The surface we are looking at is a patch of strands and loops, where a proline, a phenylalanine and several aliphatic side chains lie alongside a positively charged arginine and lysine. It belongs to the large secreted protein of Actinomyces, and our sequence may be just one domain of it. The binder covering it is a nanobody.

Here is the target: MSGKQAAVLGIVALLLTGCAPARDPAAQTGNETYGPQVMVPRDDLVSPMVPVRWKSWRAVDDTTIEITYFAGPASCQGVHALVEQTPQAVTITLSTGALPGSGDCMAVALSTITTITLNEPLAGRQVIQGL

And here is the starting nanobody: QVQLVESGGGLVQAGGSLRLSCAASGSLSEVIRMGWYRQAPGKERELVAAIFEEGETYYADSVKGRFTISRDNAKNTVYLQMNSLKPEDTAVYYCNFLDYIDDGGDEYALLYWGKGTPVTVSS

This is the structural model for those sequences.
Amino acid sequence: MSGKQAAVLGIVALLLTGCAPARDPAAQTGNETYGPQVMVPRDDLVSPMVPVRWKSWRAVDDTTIEITYFAGPASCQGVHALVEQTPQAVTITLSTGALPGSGDCMAVALSTITTITLNEPLAGRQVIQGL
Amino acid sequence: QVQLVESGGGLVQAGGSLRLSCAASGSLSEVIRMGWYRQAPGKERELVAAIFEEGETYYADSVKGRFTISRDNAKNTVYLQMNSLKPEDTAVYYCNFLDYIDDGGDEYALLYWGKGTPVTVSS
């Protein structure tokens, strides 16, 4: 149990409470829209596994990268992440797949966020699209 | 309303070749991925090949070196050249397109599927 648990909770809560103001006009035209859906990487997805070309990334802190991409609804689809590291680069390969026992997804893909935690700092390395 | 129409399937002897085509009817915005999937009887649907808007390709291990995916952006058409066909390639083949939409600040994508074209490879 490290201080990262408390710092992460505090930082995440503060950032999330402030992240919605740019979306208030969209929420006025529809129901509350607080941002893209969130997926946590998992290893138990079933066919079909589909490679994802992610759109963008940003550093959240020294060891945490946020990736933005399109995926089906989180109620029926999840994400797998392969993270490959060299001294020069971090390569992130995303794939989506069906949740075990889920039914059909809607024929729409949604803006989706996943965070990747590195076991050492990013430290100026490139972040590269894996495929 | 967008519909994907596959063509080029059929019956072929082992060692033969087929070329599948999939064309979109209707208006698309920006297709960021086109793919071919297949489903054999009693098996789950699997990704066979995909091509992304920048030309990068993916192939399942079972088809590498035998199948080639390509796209014609002007026609919103994806192709699958299937060479050295094996009986294990027998399946219904489906195309799909992932179409990116930027609707005045709302970004999302629509996933379209074709109805499928059967391919039978006889031994």
């Amino acid at each position: 149990m490290s201080g990262k648990q408390a710092a992460v909770l505090g930082i995440v809560a503060l950032l999330l409470t402030g992240c919605a103001p740019a979306r208030d006009p969209a929420a006025q035209t529809g129901n509350e829209t607080y941002g893209p859906q969130v997926m946590v990487p998992r290893d138990d997805l079933v066919s079909p596994m589909v490679p994802v070309r992610w759109k963008s990334w940003r550093a959240v802190d020294d060891t945490t990268i946020e990736i933005t991409y399109f995926a089906g609804p989180a109620s029926c689809q999840g994400v797998h992440a392969l993270v490959e590291q060299t001294p020069q680069a971090v390569t992130i390969t995303l794939s989506t797949g069906a949740l075990p026992g889920s039914g059909d997804c809607m024929a729409v893909a949604l803006s989706t966020i996943t965070t990747i935690t590195l076991n050492e700092p990013l430290a100026g390395r490139q972040v590269i699209q894996g495929l | 309303q967008v519909q994907l129409v596959e063509s080029g399937g059929g019956l072929v002897q082992a060692g033969g070749s087929l070329r599948l085509s999939c064309a979109a009817s209707g208006s698309l915005s920006e297709v960021i991925r086109m793919g071919w999937y297949r489903q054999a009887p009693g098996k789950e649907r699997e990704l066979v090949a995909a091509i992304f808007e920048e030309g990068e390709t993916y192939y399942a291990d079972s088809v590498k070196g035998r199948f080639t995916i390509s796209r014609d952006n002007a026609k919103n058409t994806v192709y699958l050249q299937m060479n050295s066909l094996k009986p294990e390639d027998t399946a219904v083949y489906y195309c799909n397109f992932l179409d990116y939409i930027d609707d005045g600040g709302d970004e999302y994508a629509l996933l379209y599927w074709g109805k499928g074209t059967p391919v039978t490879v006889s031994s």

Residues are numbered sequentially along each chain, without an antibody numbering scheme. Every structure and binding outcome here is a prediction, with no measurement behind it.

At the outset, the binder's CDR2 covers target Pro51, Arg53 and Leu131, while its CDR3 reaches target Lys55, Phe70, Ala107 and Ala109. Each candidate is made from the best design so far, which we call the template, and is compared with it.

We begin with Ala109Met in the binder's CDR3, which is predicted to diminish binding. The alanine rests against target Phe70 and shares a backbone hydrogen bond with the target's own Ala109. With methionine, the binder cannot be placed reliably, perhaps because the closely paired backbones leave little room for a longer side chain.

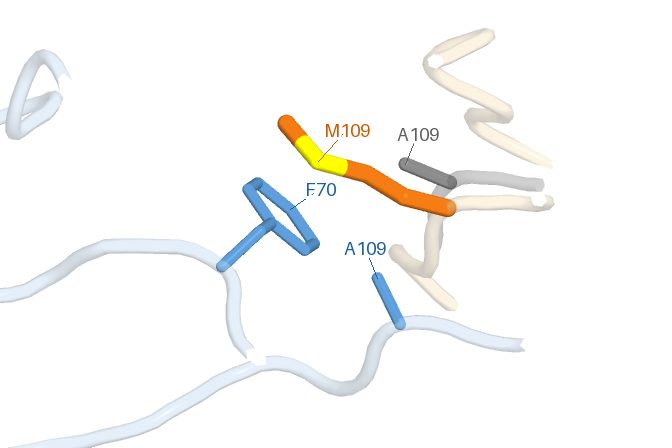
Binder Ala109Met beside target Phe70 and Ala109, with the old side chain gray, the new one orange and target residues blue. Each close-up shows one of several predicted models, with close polar atoms joined by dashes; only those that persist from model to model count as bonds in the text.

Next comes Met34Glu in CDR1, and predicted affinity increases sharply. Neither side chain makes a lasting contact with the target, but the binder shifts, and its Ala109 stops touching target Phe70. The contacts do not explain the gain, which may be indirect. This candidate becomes the template.

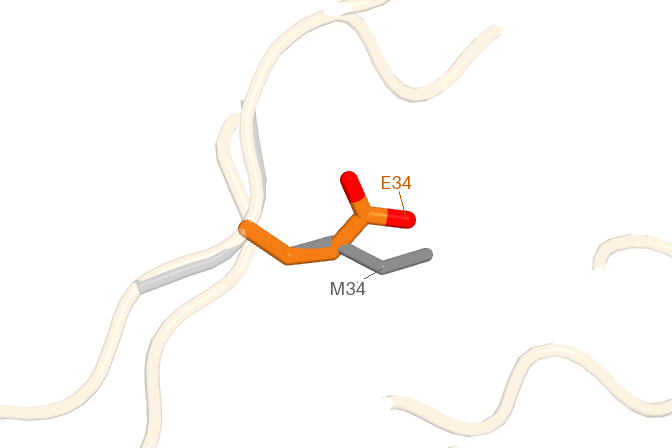
Met34Glu, with the old binder laid onto the new pose and no target residue near enough to draw.

With Glu30Asp, also in CDR1, predicted affinity decreases. The mutation keeps the charge and shortens the side chain. The pose moves, yet neither residue steadily engages the target, so the cause is unclear.

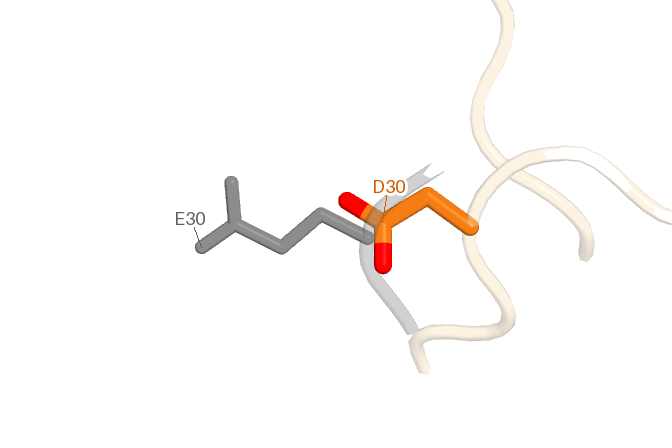
Glu30Asp, with no target residue within drawing range.

Turning to CDR2, Phe52Leu is predicted to diminish binding greatly. The phenylalanine lies against target Pro51, Arg53 and Leu131, whereas the leucine candidate finds no dependable pose. Both residues are hydrophobic, so the broad, flat shape of the ring probably matters.

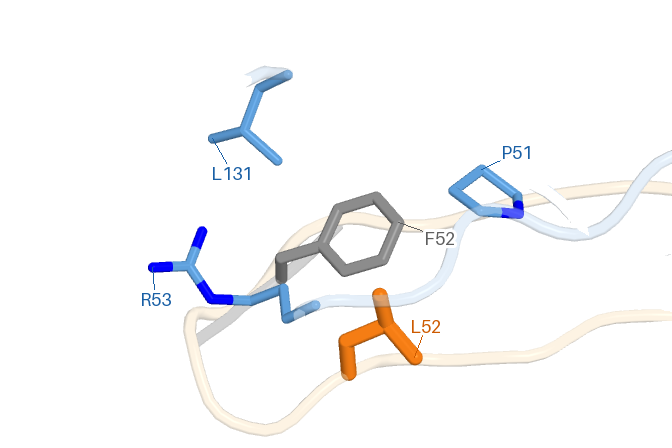
Phe52Leu among target Pro51, Arg53 and Leu131.

What about Tyr58Ile in the same loop? Predicted affinity decreases steeply. The tyrosine leans on target Pro51, and with isoleucine the arrangement of the complex becomes uncertain. Aromatic rings stack well on proline, something a branched aliphatic side chain may fail to imitate.

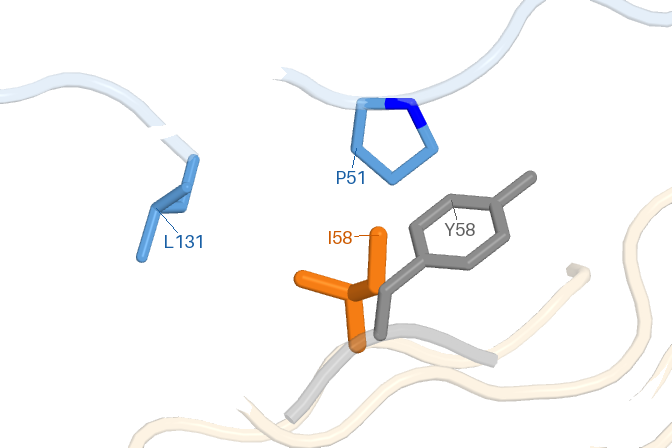
Tyr58Ile near target Pro51 and Leu131.

Arg33Gln + Phe52Ala + Tyr108Glu spans all three CDRs and is predicted to diminish binding severely. In the template, Arg33 grazes target Vo50's neighborhood, meaning Val50 and Pro51, and Tyr108 brushes target Phe70, Val108 and Ala109. The candidate has no trustworthy pose. Losing the Phe52 ring is a plausible cause, given the leucine result, but we cannot separate the mutations.

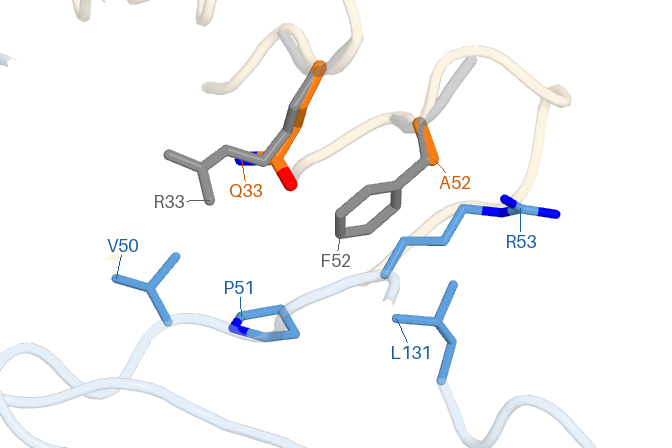
Phe52Ala and Arg33Gln, laid onto the earlier pose, with target Val50, Pro51, Arg53 and Leu131.

For Glu56Leu + Glu107Asp + Tyr108Asn, predicted affinity decreases markedly. Binder Glu56 forms a salt bridge with target Arg53, as binder Glu107 does with target Lys55. This candidate removes the first charge, shortens the side chain carrying the second and drops the lightly touching Tyr108 ring. No clear pose emerges, and any of these changes could contribute.

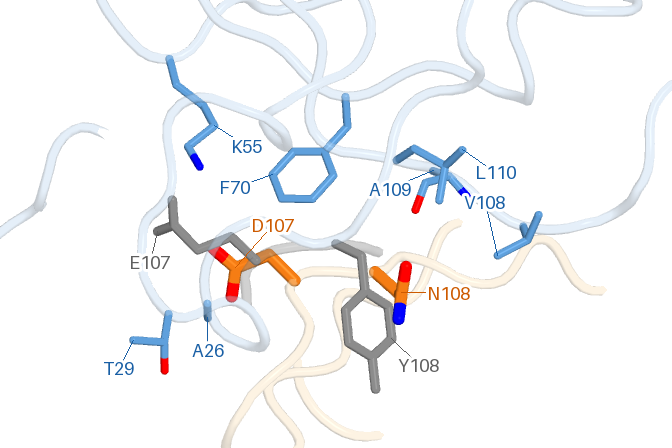
Glu107Asp and Tyr108Asn with target Ala26, Thr29, Lys55, Phe70, Val108, Ala109 and Leu110.

Glu56Asn, on its own, is predicted to diminish binding strongly. Besides forming its salt bridge, the glutamate presses against target Arg53 and Leu131. Asparagine is shorter and neutral, and the binder's placement becomes unreliable. We can infer that this position needs charge, reach or both.

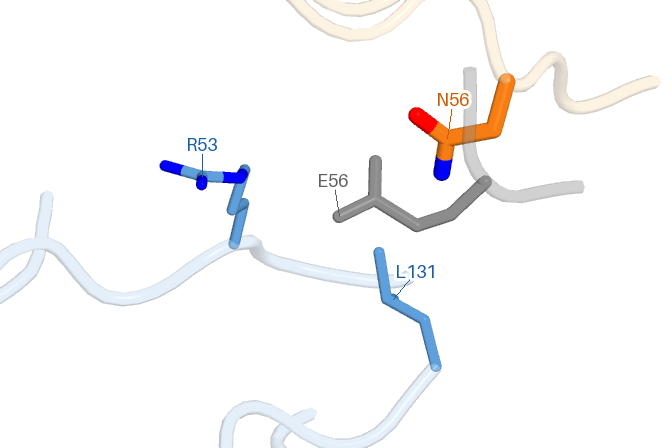
Glu56Asn next to target Arg53 and Leu131.

Now take Glu53Tyr in the binder's CDR2, where predicted affinity decreases by a wide margin. The glutamate only skims target Arg53, and the tyrosine holds no steady contact. So small a contact hardly explains the loss, although a negative charge near the arginine may help at a distance.

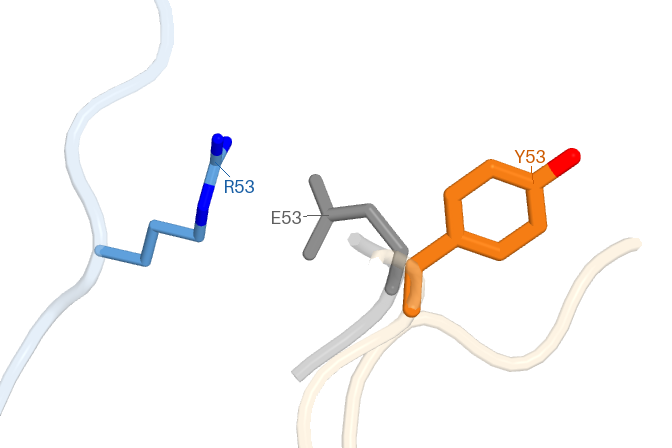
Binder Glu53Tyr with target Arg53.

Over in CDR3, Asp106Tyr is predicted to boost binding. The aspartate makes a glancing contact with target Thr33, while the tyrosine settles against target Pro25 in an altered pose. A ring meeting a proline could account for the gain. The template now carries Met34Glu + Asp106Tyr.

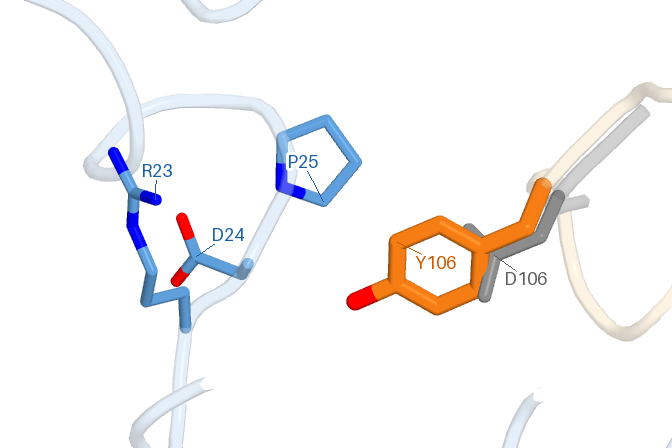
Asp106Tyr with target Arg23, Asp24 and Pro25, the old binder laid onto the new pose.

Further along CDR3 we have Leu111Trp, and predicted affinity decreases substantially. Both residues touch target Ala107 and share a backbone hydrogen bond with it. Tryptophan also reaches target Val108, but the binder moves, so accommodating the larger ring may cost more than the added contact returns.

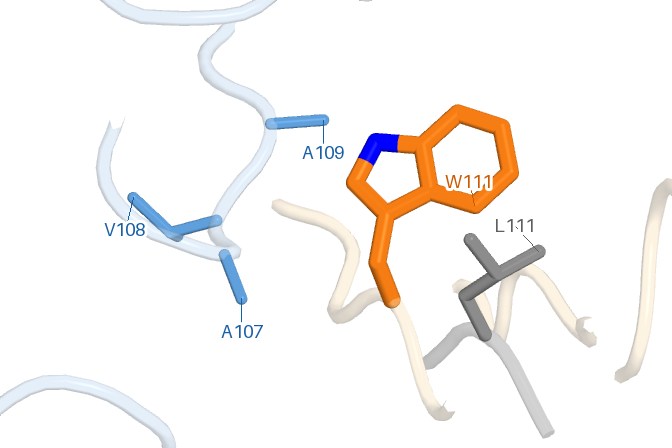
Leu111Trp against target Ala107, Val108 and Ala109.

The combination Ser29Asp + Arg33Gln + Phe52Tyr is predicted to diminish binding greatly. In the template, Ser29 has no stable target contact and Arg33 only faint ones, while Phe52 is well engaged. The candidate cannot be positioned with confidence. An added hydroxyl may fit poorly among target Pro51, Arg53 and Leu131, though that mutation is not isolated.

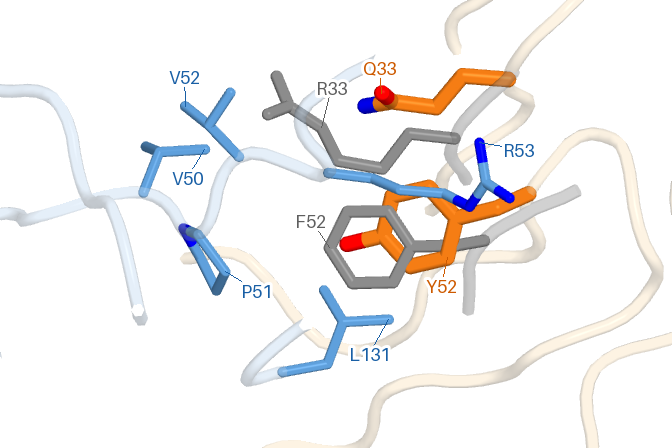
Phe52Tyr and Arg33Gln with target Val50, Pro51, Val52, Arg53 and Leu131.

With Arg33Gln + Tyr100Arg + Leu111Trp, predicted affinity increases. Gln33 gives up the faint contacts with target Val50 and Pro51, Arg100 lies on target Phe70 as the tyrosine did, and Trp111 keeps the packing and backbone bond with target Ala107. The pose changes, and binder framework residue Leu47 leaves target Val50.

Recall that Leu111Trp alone is unfavorable on this same template. Its companions may make room for it or simply outweigh it, so no single mutation earns the credit. All three enter the template.

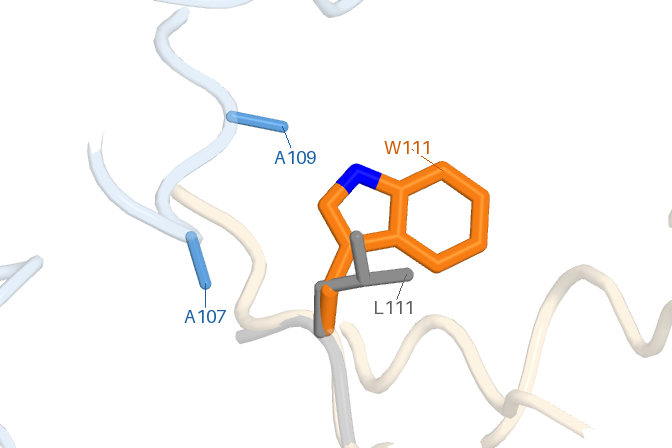
Leu111Trp with target Ala107 and Ala109, the old binder laid onto the new pose.

Tyr106Asp restores the starting residue, and predicted affinity is essentially unchanged. By now the tyrosine merely brushes target Leu110. Aspartate makes no lasting contact, while binder Glu107 gains a backbone hydrogen bond to target Ser111. The tyrosine's earlier advantage seems to depend on context, but the template keeps it.

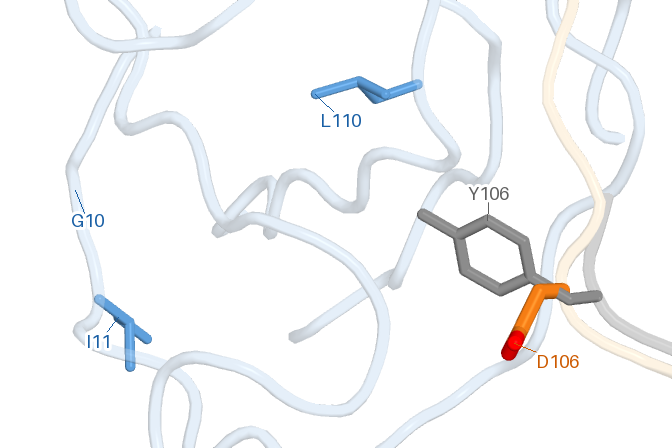
Tyr106Asp with target Gly10, Ile11 and Leu110.

Arg100Ile, in CDR3, is predicted to diminish binding sharply. Isoleucine still touches target Phe70, in a shifted pose, so contact alone seems insufficient. Arginine and the original tyrosine both offer a long reach and a flat group that can stack on a ring, which may be what isoleucine lacks. Arg100 stays.

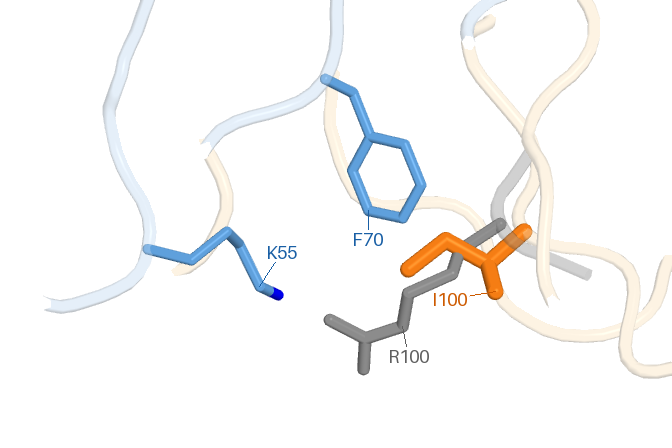
Arg100Ile with target Lys55 and Phe70, the old binder laid onto the new pose.

The best design overall is therefore Arg33Gln + Met34Glu + Tyr100Arg + Asp106Tyr + Leu111Trp. Its predicted affinity is far above that of the starting nanobody, and its interface is modelled with confidence.

Here is its sequence: QVQLVESGGGLVQAGGSLRLSCAASGSLSEVIQEGWYRQAPGKERELVAAIFEEGETYYADSVKGRFTISRDNAKNTVYLQMNSLKPEDTAVYYCNFLDRIDDGGYEYALWYWGKGTPVTVSS

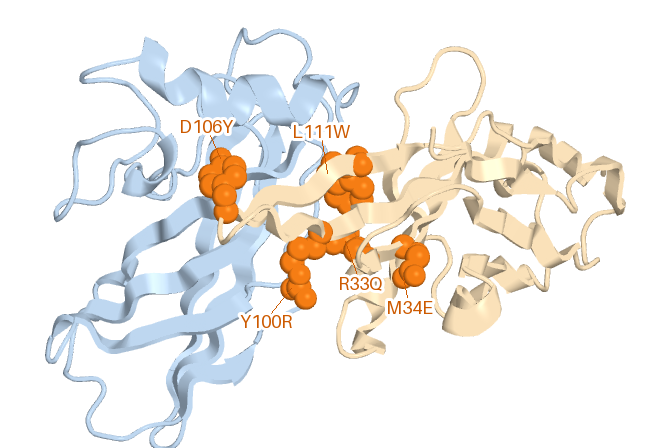
The whole final complex, with the target pale blue, the binder pale orange and side chains that differ from the start as orange spheres.

So what does this target want? Around target Pro51, Arg53 and Leu131, the predictions favor aromatic and acidic binder residues: Phe52 and Tyr58 on the proline, Glu56 paired with the arginine, and Glu53 nearby. Binder Leu47 and Glu54 add packing there.

At target Phe70, they favor a long, flat-ended side chain at binder position 100, accompanied by Ile32 and by Glu107, which also pairs with target Lys55. Binder Ala109 and Trp111 bond to the target's backbone, with Leu110 between them resting on target Val108. Away from direct contact, glutamate is favored over methionine at binder position 34.

The predictions discourage aliphatic replacements at binder positions 52, 58 and 100, loss of the acids at 53 and 56, a shorter acid at 30, and extra bulk at 109. They accept tryptophan at 111 alongside Gln33 and Arg100, but disfavor it as a lone mutation.